Q: What is the target, and where does the binder sit?

A: It is the ribosomal protein S18 acetylase RimI from Rhodobacterales, or possibly one domain of it. A 77-residue minibinder lies against a mostly helical patch. All structures and binding effects here are computed predictions, not laboratory measurements.

Q: The target sequence is: MRNKRGISQTFSGAPKGTDIRRATLFDLFEMSRVLTRSIARLCAEDHGKDAAAIARWTANKTPQALRNYLADTEDEVWLLLKAGRLATVGALGGVKMGQGTGRITLNYVDPDFRGQGASSAMLSHLESRLSALGVTEARVTSTATARRFYLSRGWMDAGQPRAGRWIVGYPMRKSLHP

The starting binder is: MEVEIRYIFAELERGELPPEEAGDTLRLMLAYLREERANSGGKPRADRERVERVMRVVQRAMYRAQDEYGVEFENID

Folding the sequences together gives this model.
């Protein structure tokens, strides 16, 4: 028995060949590829395959924009790699210690890694990190595409859909337990 | 960066990526690594050595793109 809770290991350690780590300068181009491909190819419910909508949404997912983002952000930006290839980009931030709240600010999976548990592993990691920072209520503004995924992971709707910068956003929340 | 370079050359081989777009990406990689090197004072030796190692990978990719696909670069080294 290695789990200090004594019953079962609820934290999924990284599966074999999986690595979860912070984003760096060396990852900008793969991150741009994952974000752009995910938006363009997996988010049709949000943009309707409209080229202009895709262009607007991906305009700040270039290596240049991501470099500035990593330099300026206070978010924790996390990567999940499978066998050395970037599968998912995630981020968390907006931690408000007095309220015990925090946010998931990115959660995108590359189309080649869909259906392999990468999104679930990233989400579990981000929830764990938020909990470690003292967050008891996690929040996200989900895409239409991702809303069902969040519901299946114990998240719930937290208000009316609202027009966002690029798409309609779906506010969602989840209670986190220590 | 090395994985993205492999994607670039796979796409070049399949004719799916214009050589000049590959060149633009490689130029940007090198530019960012040069900036990181210039800003690396006070960083651990291992971090500075990683920047130099990855720069050489990018530089080798630039020479390959030049030799195999005719992309022109002004200042690789």
């Amino acid at each position: 028995m290695r789990n200090k809770r004594g019953i079962s290991q609820t934290f999924s350690g990284a599966p074999k060949g999986t690595d979860i780590r912070r984003a760096t300068l060396f990852d900008l181009f793969e991150m741009s590829r994952v974000l752009t491909r995910s938006i363009a190819r997996l988010c049709a419910e949000d943009h309707g395959k409209d080229a202009a909508a895709i262009a607007r949404w991906t305009a700040n997912k270039t290596p240049q924009a991501l470099r500035n983002y990593l330099a300026d952000t206070e978010d924790e930006v996390w990567l999940l790699l499978k066998a050395g290839r970037l599968a998912t980009v995630g981020a968390l931030g907006g931690v408000k210690m007095g309220q015990g709240t925090g946010r998931i600010t990115l959660n995108y999976v590359d189309p080649d890694f869909r259906g392999q548990g990468a999104s679930s592993a990233m989400l579990s990691h981000l929830e764990s990190r938020l909990s470690a920072l003292g967050v008891t209520e996690a929040r996200v503004t989900s895409t239409a595409t991702a809303r069902r995924f969040y519901l299946s992971r114990g998240w719930m709707d937290a208000g009316q859909p609202r027009a966002g910068r690029w798409i309609v956003g779906y506010p969602m929340r989840k209670s986190l337990h220590p | 960066m090395e994985v993205e370079i492999r994607y670039i050359f796979a796409e070049l081989e399949r004719g799916e990526l214009p050589p000049e777009e590959a060149g633009d990406t490689l130029r940007l990689m090198l530019a960012y690594l040069r900036e990181e090197r210039a800003n690396s004072g006070g960083k651990p030796r291992a971090d500075r050595e990683r920047v130099e190692r990855v720069m050489r990978v990018v530089q080798r990719a630039m020479y390959r793109a030049q030799d195999e696909y005719g992309v022109e670069f002004e200042n690789i080294d």

What does the site offer?

A: The target presents hydrophobic Leu25, Phe26, Leu28 and Phe29, along with charged Glu30, Arg33, Arg67 and Arg85. The binder's first helix runs past Glu30 and Arg33, its second covers Phe29 and reaches Arg67, and its third meets Phe26.

Q: Take G41S with V57A. Neither binder residue, Gly41 in a loop or Val57 in the third helix, touches the target steadily. Is this a predicted improvement or regression?

A: An improvement, so this design becomes the incumbent. The new residues make no steady contact either, but the binder's Met1 and Glu4 gain backbone hydrogen bonds to the target's Glu30. Any effect is probably indirect, and neither mutation can be credited alone.

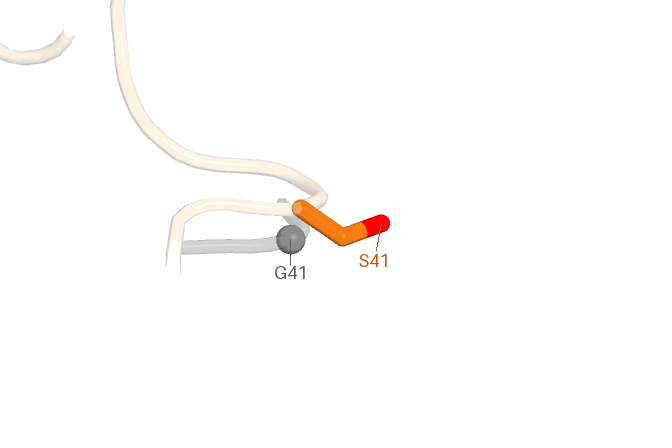
G41S, with no target residue near enough to draw; close-ups show old side chains in gray, new ones in orange and target residues in blue. These views use one predicted model apiece and draw its polar contacts as dashes; the discussion ignores those that don't recur across predictions.

Q: Next come Y32R and V51K. The binder's Tyr32 packs against the target's Leu28, Phe29, Gln64 and Arg67, while Val51 grazes Phe26. Might this design bind more poorly?

A: Yes, much poorer binding is expected, and no reliable pose emerges. Positive charges probably suit neither the hydrophobic patch nor the neighborhood of Arg67.

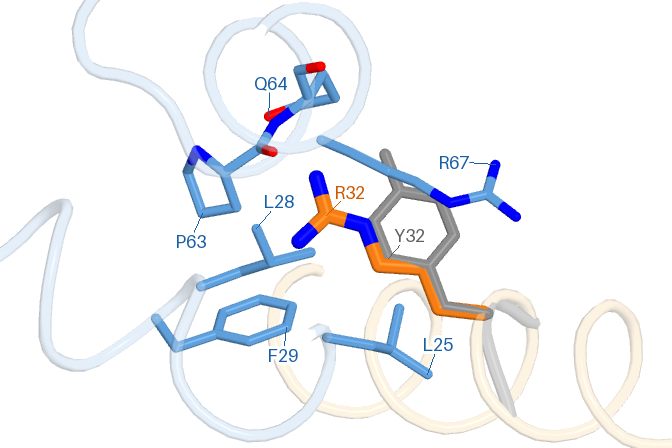
Y32R laid onto the earlier pose, with the target's Leu28, Phe29, Gln64 and Arg67.

Q: Would E2K with L33P bind better or worse? The binder's Glu2 brushes the target's Glu30, and Leu33 rests on Phe26.

A: Far worse than the incumbent, by prediction, with no trustworthy placement. Proline lacks the backbone hydrogen a helix needs and may distort the second helix, though Lys2 could contribute.

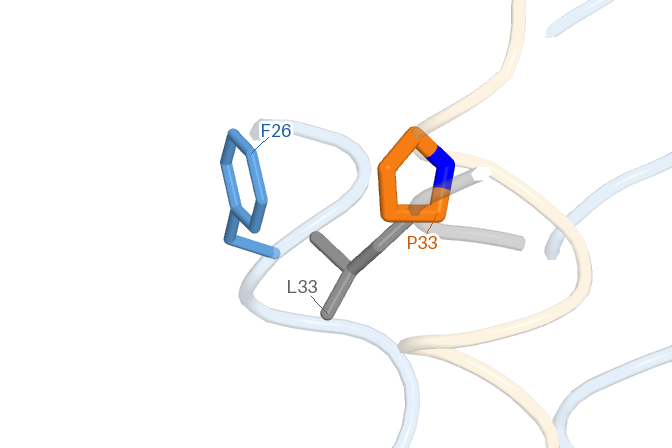
L33P beside the target's Phe26.

Q: E2L with E35A changes that same Glu2, plus the binder's Glu35, which forms a salt bridge with the target's Arg67. Does the binder attach better?

A: No, it is predicted to attach much less well. Leu2 has no steady contact, Ala35 hardly reaches Arg67, and the backbone bonds to Glu30 disappear. Losing polar contacts at both ends of the site is a plausible cause.

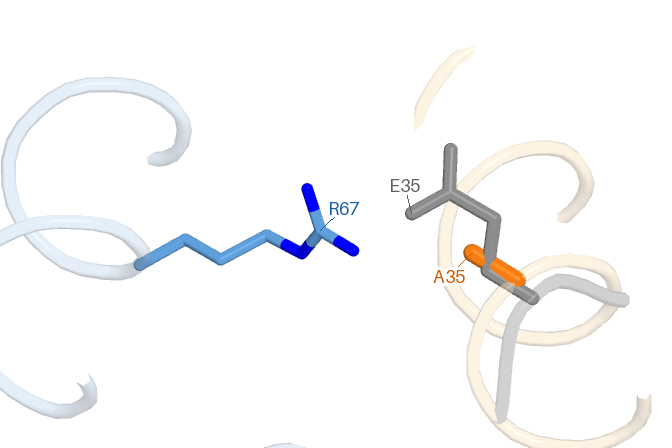
E35A beside the target's Arg67.

Q: Consider V3G with Y32I. The binder's Val3 leans on the target's Glu30, and Tyr32 spans Leu28, Phe29, Gln64 and Arg67. Is binding predicted to strengthen or weaken?

A: To strengthen, making this the new incumbent. Gly3 hydrogen-bonds to Glu30 through its backbone, and Ile32 packs against just Phe29 and Arg67. Glycine may let the acid approach the start of the helix, where exposed backbone NH groups welcome negative charge, while isoleucine keeps Phe29 covered. Their separate shares are unknown.

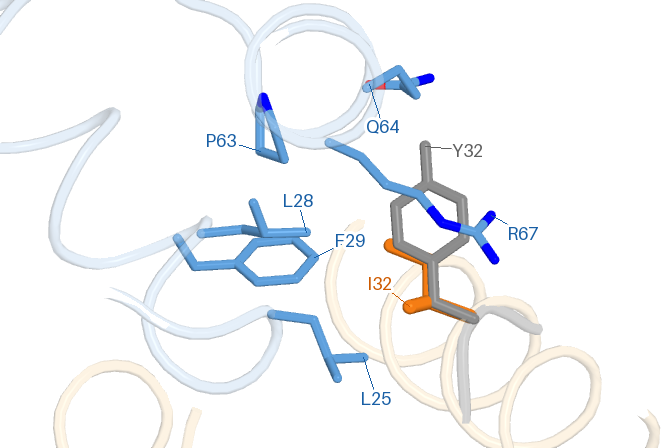
Y32I with the target's Leu28, Phe29, Gln64 and Arg67.

Q: Suppose I introduce L33F and K43R. The binder's Leu33 sits on the target's Phe26, and loop residue Lys43 has no steady partner. What happens?

A: Predicted binding decreases. Phe33 touches Leu25 as well as Phe26, Arg43 skims Leu25, and the binder's Glu36 gains a salt bridge to Arg67. However, the backbone bonds to Glu30 vanish, so the larger ring may shift the binder.

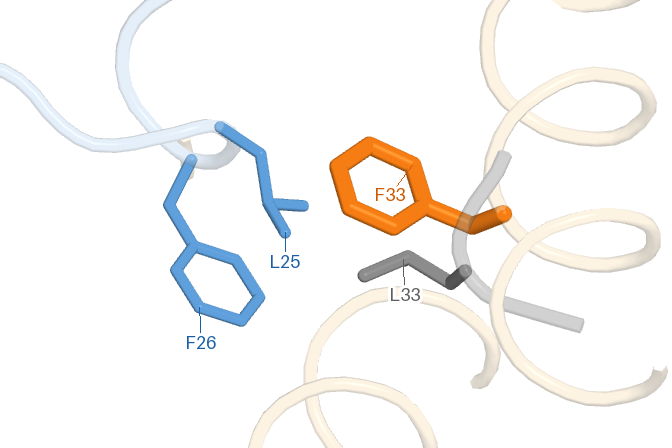
L33F with the target's Leu25 and Phe26.

Q: The binder's Leu33 and Val51 both pack against the target's Phe26 in the incumbent. Is L33I with V51A an improvement or a regression?

A: A predicted regression. Both replacements still touch Phe26, so the contacts don't explain it. A differently branched side chain and a smaller one may fit the ring less snugly.

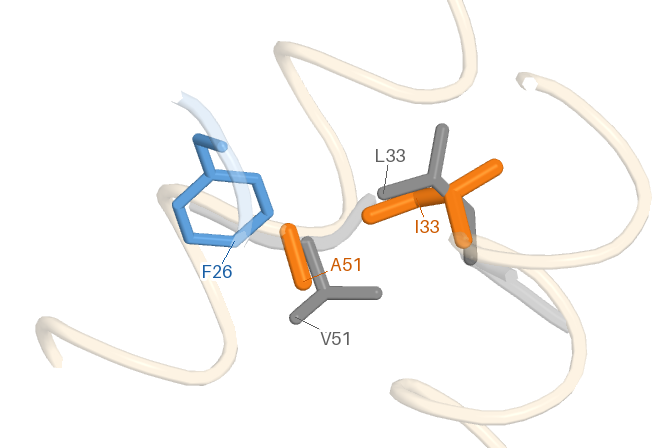
L33I and V51A around the target's Phe26.

Q: The binder's Glu4 packs against the target's Phe29 and Glu30, bonds to Glu30 through its backbone, and pairs with Arg33. Glu35 pairs with Arg67. Might E4F with E35T bind more poorly?

A: Yes, poorer binding is expected. Phe4 and Thr35 still touch those residues but cannot form salt bridges. The binder's Met1 and Gly3 also lose their bonds to Glu30, and Tyr7 its bond to Arg85. Packing apparently cannot replace this polar network.

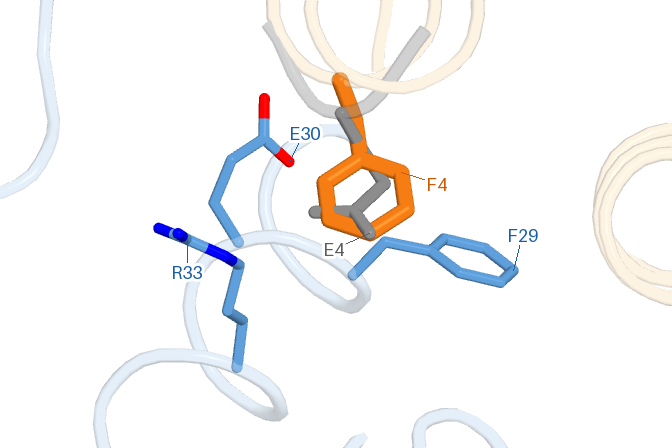
E4F with the target's Phe29, Glu30 and Arg33.

Q: Would E4V with V51W bind better or worse? It replaces that well-connected Glu4, and Val51 on the target's Phe26.

A: Far worse, the model predicts. Val4 keeps its contacts with Phe29 and Glu30, but Arg33 loses its salt bridges to both position 4 and the binder's Glu11. Trp51 still touches Phe26, yet may be too bulky there.

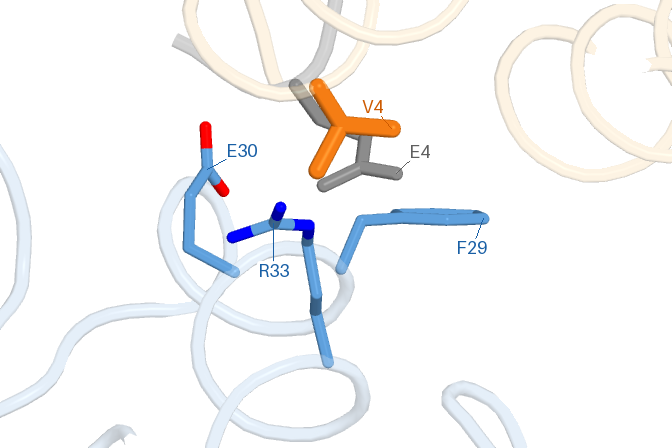
E4V with the target's Phe29, Glu30 and Arg33.

Q: The binder's Glu4 and Glu11 both pair with the target's Arg33. After E4G with E11A, does it attach better?

A: No, it should attach less well, by prediction. Gly4 retains only the backbone bond to Glu30, Ala11 makes no steady contact, and Tyr7 loses its bond to Arg85. Leaving Arg33 without an acidic partner and removing packing on Phe29 could both matter.

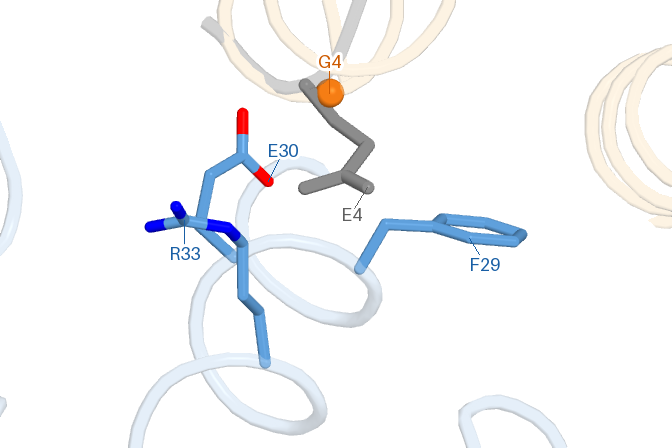
E4G with the target's Phe29, Glu30 and Arg33.

Q: The binder's Tyr7 lies on the target's Arg33 and hydrogen-bonds to Arg85, while Asp47 has no steady contact. Is Y7F with D47I predicted to strengthen or weaken binding?

A: Neither; predicted binding stays about the same, and the incumbent stands. Phe7 packs against both arginines, and Ile47 stays out of the interface. The ring seems to matter more than its hydroxyl.

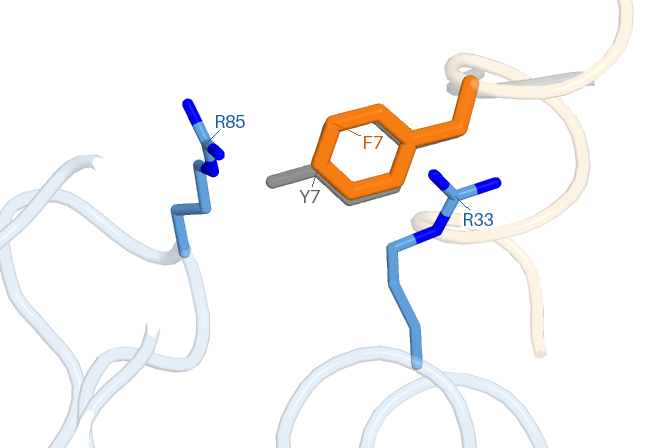
Y7F with the target's Arg33 and Arg85.

Q: What happens if I introduce E4D and V51L? The binder's Glu4 spans the target's Phe29, Glu30 and Arg33, and Val51 meets Phe26.

A: Predicted binding drops sharply. Asp4 keeps the Arg33 salt bridge but puts its charge close to Glu30. The bonds from Met1 and Gly3 to Glu30, and from Tyr7 to Arg85, are lost. Repulsion is a plausible cause, though Leu51, still on Phe26, may also crowd the interface.

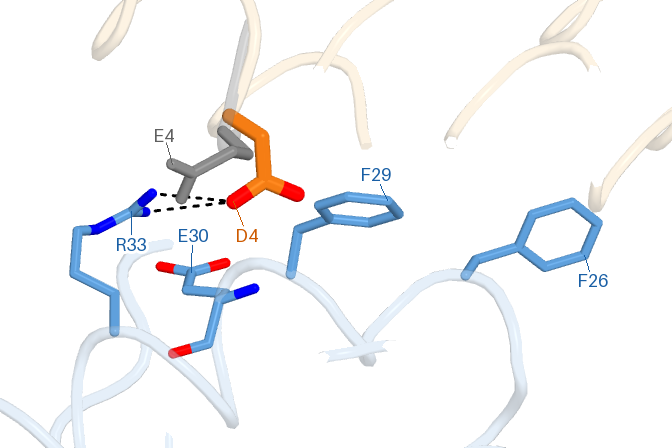
E4D with the target's Phe26, Phe29, Glu30 and Arg33.

Q: The binder's Ile32 contacts the target's Phe29 and Arg67, and Glu36 contacts Leu25. Is I32P with E36Y an improvement or a regression?

A: A large predicted regression, with no dependable pose. Proline probably disrupts the second helix, and the part played by Tyr36 cannot be separated.

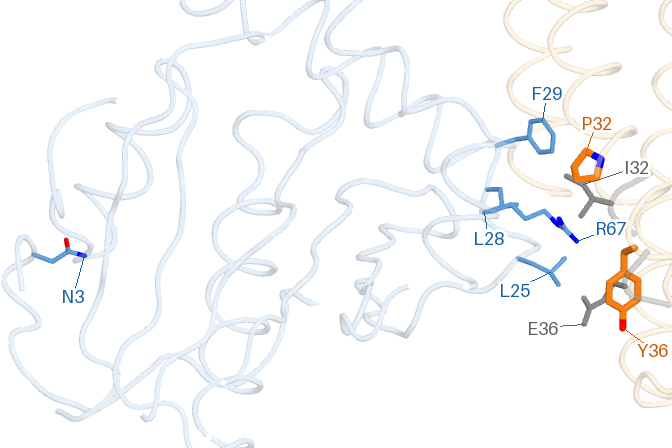
I32P and E36Y with the target's Leu25, Leu28, Phe29 and Arg67.

Q: Might E4Q with E35Q bind more poorly? The binder's Glu4 and Glu35 form salt bridges with the target's Arg33 and Arg67, respectively.

A: No, predicted binding is similar, and the incumbent stays. Gln4 keeps the packing on Phe29 and Glu30 and the backbone bond, while Gln35 hydrogen-bonds to Arg67. This suggests that length and polarity matter more than charge at these positions.

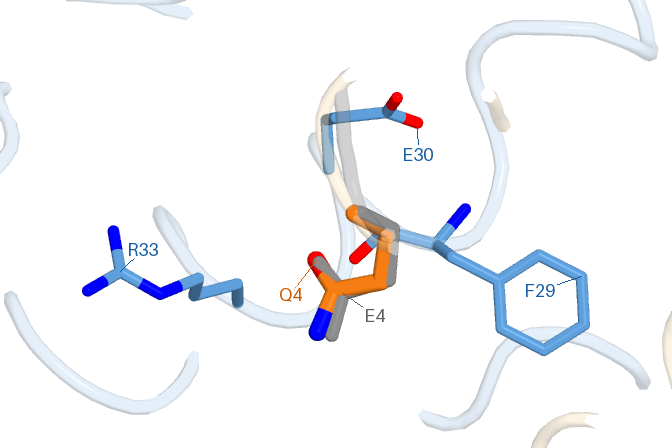
E4Q with the target's Phe29, Glu30 and Arg33.

Q: Would L28A with K43R bind better or worse? The binder's Leu28 packs against the target's Phe29 and Gln64, and Lys43 has no steady contact.

A: Worse, according to the prediction. Ala28 reaches only Phe29, and Arg43 finds no steady partner. The binder's Glu36 gains a salt bridge to Arg67, but the backbone bonds to Glu30 go. Thinner packing may be responsible, although both designs containing K43R show this same exchange, so that mutation is also a suspect.

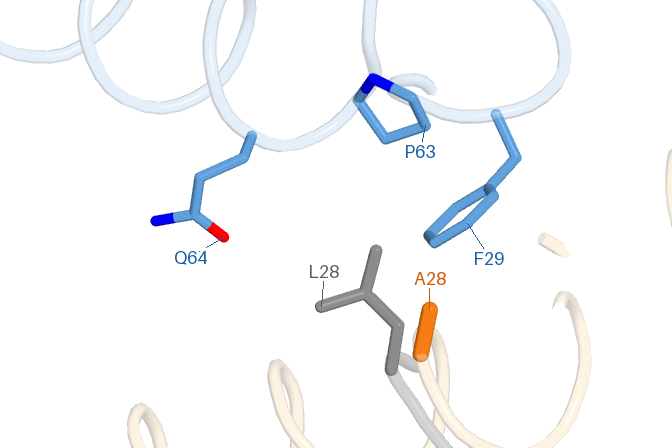
L28A with the target's Phe29, Pro63 and Gln64.

Q: Which design is best overall?

A: The one carrying V3G, Y32I, G41S and V57A. It has a confidently modelled interface and is predicted to bind far better than the start.

Its sequence is: MEGEIRYIFAELERGELPPEEAGDTLRLMLAILREERANSSGKPRADRERVERVMRAVQRAMYRAQDEYGVEFENID

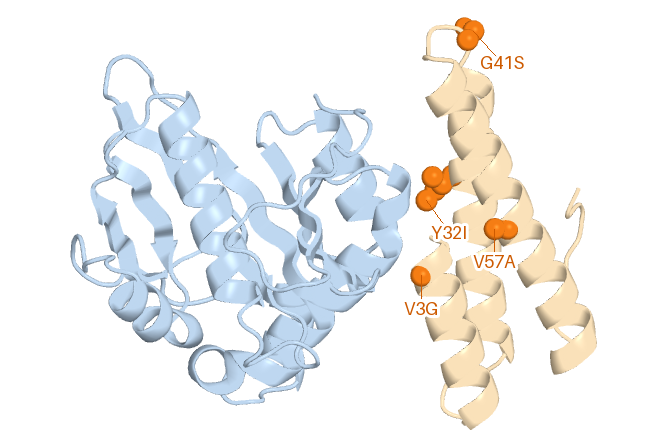
The final complex, with the target pale blue, the binder pale orange and side chains that differ from the start as orange spheres.

Q: What does this target want from a binder?

A: Mutations came in pairs, so lessons about single positions are inferences. The predictions favor hydrophobic cover for the target's two phenylalanines: the binder's Met1, Leu28, Met29 and Ile32, with Thr25, on Phe29, and Leu33, Val51 and Val54 on Phe26. They also favor a first helix whose opening backbone, at Met1, Gly3 and Glu4, can hydrogen-bond to the target's Glu30.

Around the target's arginines, they favor glutamate or glutamine at binder positions 4 and 35, an aromatic ring at 7, and probably an acid at 11. They disfavor proline in the second helix, positive charge at 32 or 51, short or hydrophobic residues at 4, and reshaping Leu33 or Val51. Extra contacts elsewhere do not appear to make up for losing the backbone bonds to Glu30.